# An antibody Fv against a bacterial ferredoxin

The target is a bacterial ferredoxin: MNNQKPSEPDVELADCIECGVCADLCPDVFEMTDAGYVRVIPQPVYPKDCVDEAIKHCPADCIRWNPQAPAGDES

The starting Fv, with heavy and light chains each numbered sequentially: VH: QVQLVESGGGVVQPGRSLRLSCAASGFTFSDYQMHWVRQTPDRGLEWVAIIRKTQGLKFYADSVKGRFTISRDNYKNTLYLQMNSLRAEDTAVYFCARLVVKKKDGLGEDYWGQGTLVTVSS VL: DIQMTQSPSTLSASVGDRVTITCRASQSVYNVVAWYQQKPGKAPKLLIYKASNLETGVPSRFSGSGSGTEFTLTISGLQPDDFVTYYCLQQLYIYTFGQGTKVEIK

All structures and effects on binding are computed rather than measured, and they may be mistaken.

## Around target Lys56 and Ile17

The first mutant is light Y93T, in CDR-L3, where the tyrosine rests against target Lys56 and His57. Predicted binding is essentially unchanged, so the starting design remains the parent sequence. Threonine keeps the His57 contact but lets go of Lys56, while heavy Gln33 gains a hydrogen bond to the backbone of target Pro59. The aromatic ring appears dispensable.

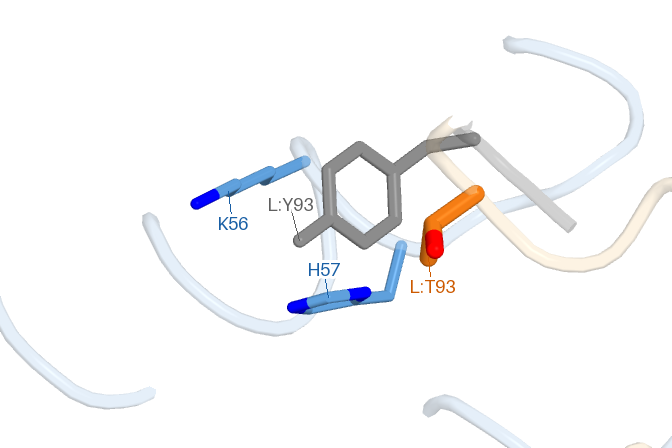
Light Y93T beside target Lys56 and His57, with the old side chain in gray, the new one in orange and target residues in blue. Each close-up shows one of several predicted models, with close polar atoms joined by dashes; only those that persist from model to model count as bonds in the text.

Heavy K102W replaces a CDR-H3 lysine that only grazes target Ile17. It makes no appreciable difference to predicted binding and is not kept. Tryptophan lies against Ile17 and some contacts form elsewhere, but heavy Val101 loses Ile17, and heavy Lys103 loses its hydrogen bond to target Ala14 and its contact with Asp15. The gains and losses may simply cancel.

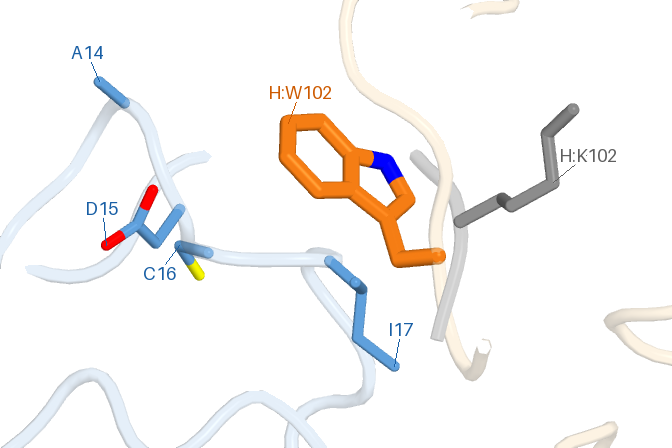
Heavy K102W with target residues Ala14 through Ile17.

In CDR-H2, heavy R52L changes an arginine that hydrogen-bonds to the backbone of target Lys56 and Cys58 and leans on Asp61. Predicted binding is reduced, and the arginine stays. Leucine still meets Asp61, but its side chain cannot donate hydrogen bonds, which is the likely cost. Light Tyr93 also slips off target Lys56.

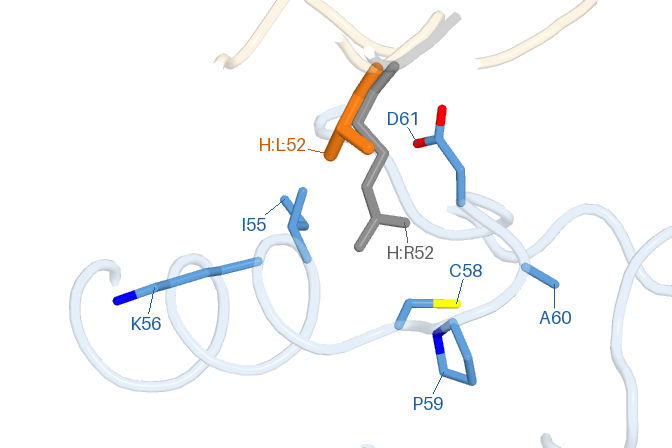
Heavy R52L with target residues including Lys56, Cys58 and Asp61.

## CDR-H3, CDR-H2 and the surrounding contacts

Heavy K103R exchanges one positive side chain for another in CDR-H3. The lysine contacts target Ala14 and Asp15 and hydrogen-bonds to the Ala14 backbone. The mutant leaves predicted binding about where it was and is set aside. Arginine merely brushes this stretch, while heavy Lys104 gains a salt bridge to target Glu18 and heavy Gln33 bonds to the backbone of target Pro59, perhaps compensating.

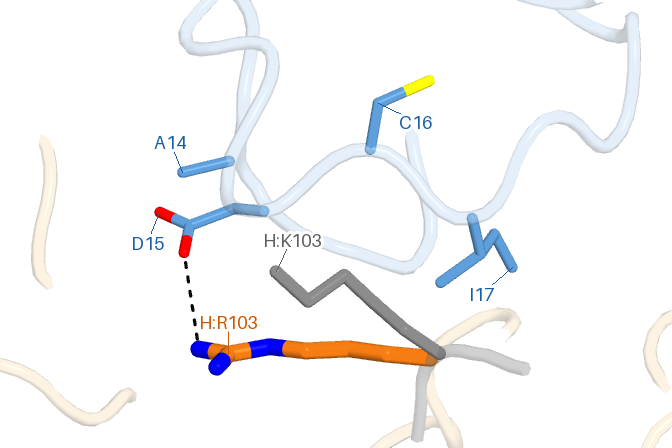
Heavy K103R next to target Ala14, Asp15, Cys16 and Ile17.

Heavy K53T alters a CDR-H2 lysine that forms a salt bridge with target Asp61, bonds to it through its own backbone, and hydrogen-bonds to the backbone of target Ala60 and Asp61. Predicted binding holds roughly steady, and the parent sequence stands. Threonine retains only hydrogen bonding to Asp61. Elsewhere, light Tyr30 picks up target Gly20 and heavy Lys103 loses its bond to target Ala14. The salt bridge seems to be worth little, as is common when water competes for both charges.

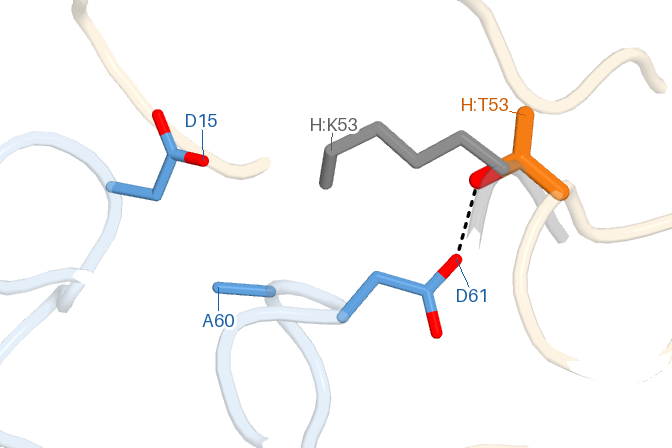
Heavy K53T with target Asp15, Ala60 and Asp61.

Heavy R52I + F59M changes both the arginine that bonds to the backbone of target Lys56 and Cys58 and a CDR-H2 phenylalanine lying against Lys56. Predicted binding is sharply reduced, and neither substitution is kept. The complex cannot be modelled reliably, so there are no new contacts to read. Isoleucine, like leucine, lacks arginine's hydrogen-bond donors, but the methionine may add to the damage.

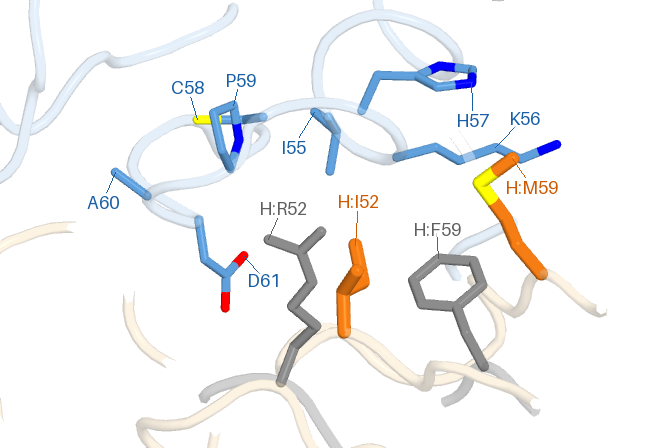
Heavy R52I + F59M with the target segment from Ile55 to Asp61.

Heavy K103P returns to the lysine that touches target Ala14 and Asp15 and bonds to the Ala14 backbone. Predicted binding is improved, and this mutant becomes the parent sequence. Proline gives up the hydrogen bond and settles against target Ile17, while heavy Val101 gains contact with target Ala60. Its compact, nonpolar ring probably suits Ile17 better than lysine or arginine does, and its restricted backbone may help hold the loop in shape.

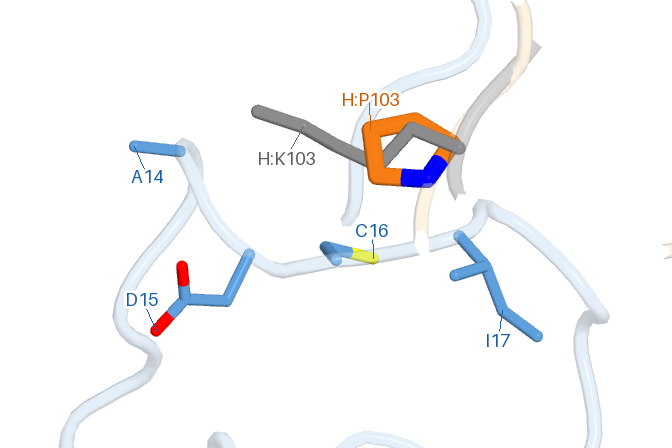
Heavy K103P alongside target residues Ala14 through Ile17.

The next mutant is heavy Q55P + light Y30F. The glutamine, in CDR-H2, is only just in reach of target Ile55 and Trp65. The tyrosine, in CDR-L1, lies against target Val21 and Asp24 and hydrogen-bonds to the latter. Together the substitutions reduce predicted binding, and both are dropped.

Phenylalanine contacts target Gly20, Val21 and Asp24 but has no hydroxyl for the hydrogen bond. Proline finds no stable contact, and its neighbours heavy Lys53 and Thr54 lose some hydrogen bonding to target Asp61. The missing hydroxyl, a distorted CDR-H2, or both could be responsible.

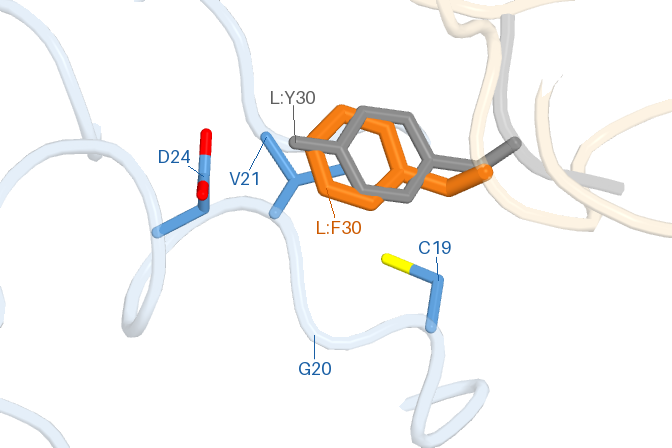
Light Y30F with target Cys19, Gly20, Val21 and Asp24.

Heavy L57K + P103K puts lysines in place of a CDR-H2 leucine that skims target Ile55 and the proline that sits on target Ile17. The result is reduced predicted binding, so the parent sequence is retained. Heavy Lys57 makes no lasting contact, and heavy Lys103 hardly reaches Ile17. Heavy Val101 loses target Ala60, heavy Thr54 loses target Arg64, and heavy Arg52 loses a salt bridge to target Asp61, although heavy Lys53 gains one to target Asp15. Undoing the proline plausibly explains the decline, but the effect of L57K cannot be separated.

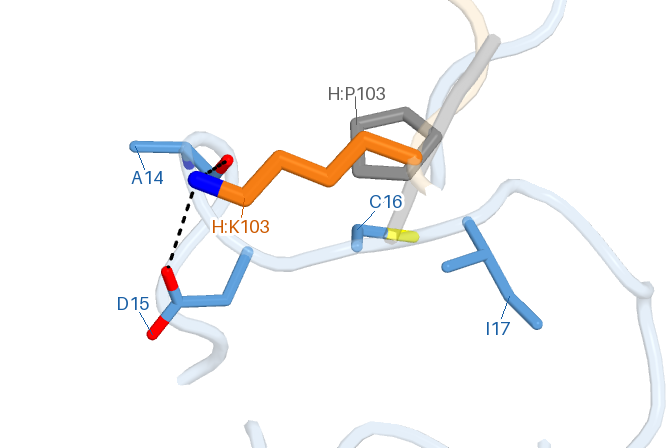
Heavy P103K with target Ala14, Asp15, Cys16 and Ile17.

## The target surface from Lys56 to Asp61

Heavy Q33K changes a CDR-H1 glutamine in marginal contact with target Pro59 and Asp61. This improves predicted binding, and the lysine joins heavy Pro103 in the parent sequence. It hydrogen-bonds to the Pro59 backbone, while heavy Thr54 gives up its bond to the backbone of target Asp61 and its contact with Arg64. Glutamine also bonds to Pro59 in some earlier mutants without a net gain, so the benefit may owe something to a positive charge near Asp61.

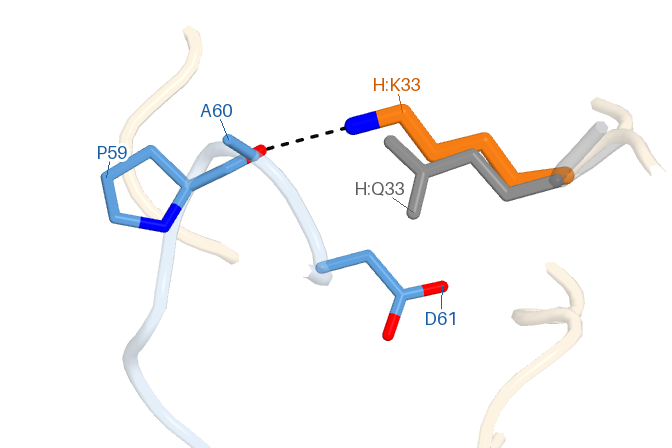
Heavy Q33K beside target Pro59, Ala60 and Asp61.

Heavy L57W enlarges the CDR-H2 leucine, which now lightly touches target Lys56. Predicted binding is practically unchanged, and leucine is retained. Tryptophan makes fuller contact with Lys56 and nothing else shifts, suggesting that this position has room for bulk but gains little from it.

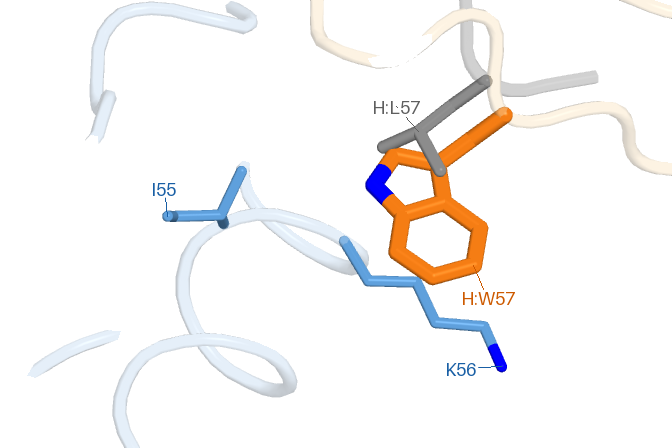
Heavy L57W with target Ile55 and Lys56.

Heavy K33E swaps the lysine bonded to the backbone of target Pro59 for glutamate. A large reduction in predicted binding follows, so the lysine stays. Glutamate cannot donate that hydrogen bond, and it brings a negative charge close to target Asp61. A salt bridge regained between heavy Lys53 and Asp61 does not make up for it. The order at heavy position 33, lysine above glutamine and glutamate far below lysine, points to electrostatics.

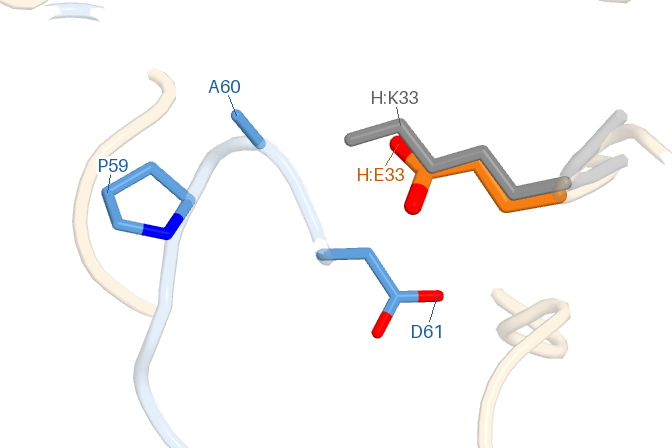
Heavy K33E next to target Pro59, Ala60 and Asp61.

Heavy K53R + light Y30W enlarges a residue on each chain. The lysine currently leans on target Asp61 and bonds to it through its own backbone, while the tyrosine contacts target Val21 and Asp24 and hydrogen-bonds to Asp24. Predicted binding is greatly reduced, and the pair is discarded.

Arginine hydrogen-bonds to Asp61 and forms a salt bridge with target Asp15. Tryptophan preserves the tyrosine's interactions and adds target Leu25. Heavy Pro103 does lose target Ile17, but the contacts otherwise fail to explain so large a drop, and neither substitution can be singled out.

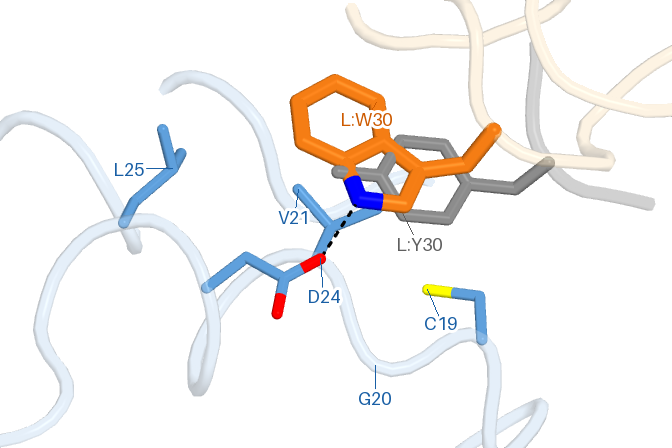
Light Y30W with target residues including Val21, Asp24 and Leu25.

## The target surface from Ile17 to Asp24

In heavy Q55V + light K50L, the glutamine being replaced just grazes target Trp65, while the CDR-L2 lysine lies along target Ile17 and hydrogen-bonds to its backbone. There is little change in predicted binding, and neither substitution is carried forward. Valine has no persistent contact, leucine meets Ile17 without the hydrogen bond, and the backbone of heavy Lys53 loses its bond to target Asp61. Nonpolar contact may be all that light position 50 needs.

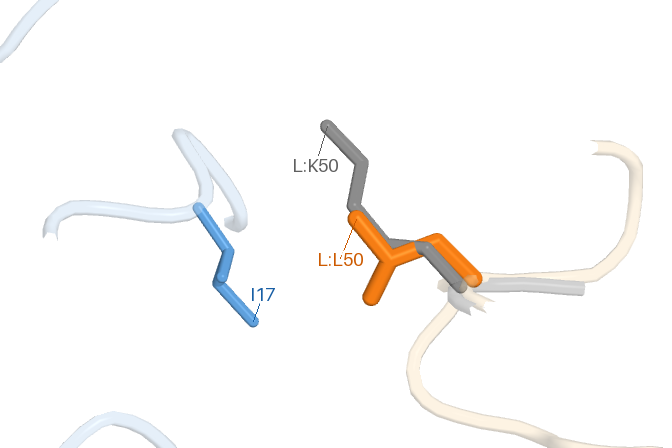
Light K50L beside target Ile17.

Light N31M + K50V changes the same lysine on target Ile17, along with a CDR-L1 asparagine that scarcely reaches target Cys19. Predicted binding is improved, and both substitutions enter the parent sequence. Methionine rests on Cys19 and valine on Ile17, again without the lysine's hydrogen bond. Hydrophobic side chains plausibly match this nonpolar patch better than the polar ones did, though the credit belongs to the pair, since neither is tested alone.

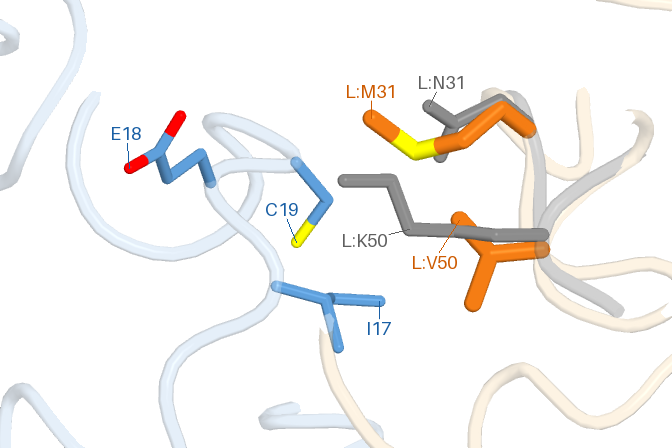
Light N31M + K50V with target Ile17, Glu18 and Cys19.

Heavy F59L + V101Y replaces the phenylalanine on target Lys56 and the CDR-H3 valine that contacts target Ile17, Pro59 and Ala60. Here predicted binding is strongly reduced, and the parent sequence stands. No dependable bound arrangement emerges. Tyrosine may be too large for the valine's place between the target loops, but the loss of heavy Phe59 could also matter, as it is shared with the other mutant that cannot be placed.

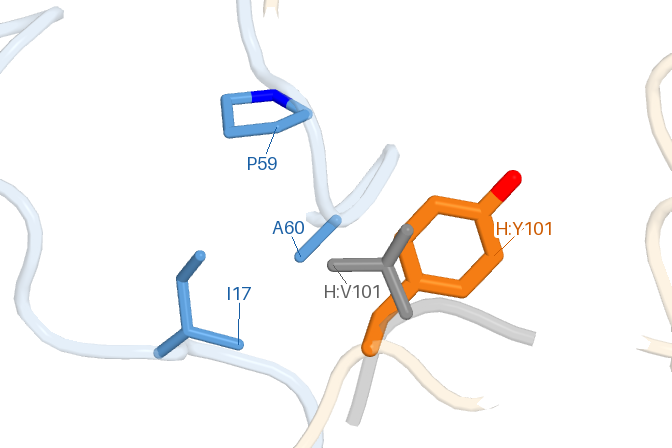
Heavy V101Y with target Ile17, Pro59 and Ala60.

Light Y30M substitutes the CDR-L1 tyrosine, which now spans target Cys19, Val21 and Asp24 and hydrogen-bonds to Asp24. Predicted binding is much reduced, so tyrosine is kept. Methionine holds on to Cys19 alone. Light Val32 loses target Pro59, light Val50 loses target Ile17, and heavy Arg52 loses a hydrogen bond to the backbone of target Ile55. Such widespread losses suggest that the tyrosine helps seat the whole Fv.

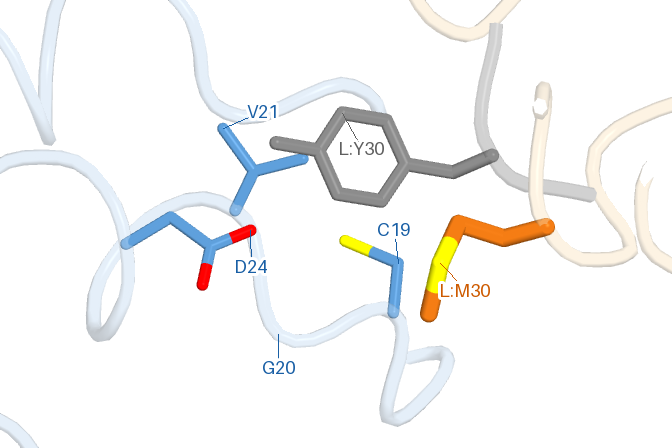
Light Y30M beside target Cys19, Gly20, Val21 and Asp24.

## The interface as a whole

The best design carries heavy Q33K + K103P and light N31M + K50V. Its predicted binding is greatly improved over the start, and its interface is modelled with confidence.

Its sequence is: VH: QVQLVESGGGVVQPGRSLRLSCAASGFTFSDYKMHWVRQTPDRGLEWVAIIRKTQGLKFYADSVKGRFTISRDNYKNTLYLQMNSLRAEDTAVYFCARLVVKPKDGLGEDYWGQGTLVTVSS VL: DIQMTQSPSTLSASVGDRVTITCRASQSVYMVVAWYQQKPGKAPKLLIYVASNLETGVPSRFSGSGSGTEFTLTISGLQPDDFVTYYCLQQLYIYTFGQGTKVEIK

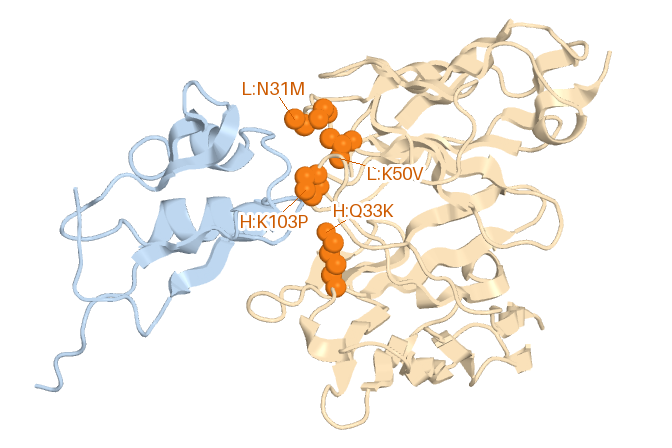
The final complex, with the target in pale blue, the binder in pale orange and the side chains that differ from the start as orange spheres.

Against the target stretch from Ile55 to Asp61, the predictions favor positively charged hydrogen-bond donors. Heavy Lys33 bonds to the backbone of target Pro59, while heavy Arg52 bonds to the backbone of target Ile55, Lys56 and Cys58 and forms a salt bridge with Asp61. Heavy Lys53 and Thr54 add hydrogen bonds to Asp61, though threonine serves about as well at position 53. Heavy Phe59, against target Lys56, is prudent to keep, although it is never changed alone.

Around target Ile17, Cys19 and Pro59, they favor nonpolar side chains of modest size: heavy Val101 and Pro103, and light Met31, Val32 and Val50. At light position 30 they favor tyrosine, which offers a ring to target Val21 and a hydroxyl to target Asp24.

The predictions argue against an acid at heavy position 33, an aliphatic residue at heavy 52 and methionine at light 30. Less certainly, because the evidence comes from paired substitutions, they disfavor other aromatics at light 30, proline at heavy 55 and a large ring at heavy 101. Tryptophan at heavy 57 or 102 adds local contact without improving predicted binding, so matching charge and shape appears to count for more on this target than adding bulk.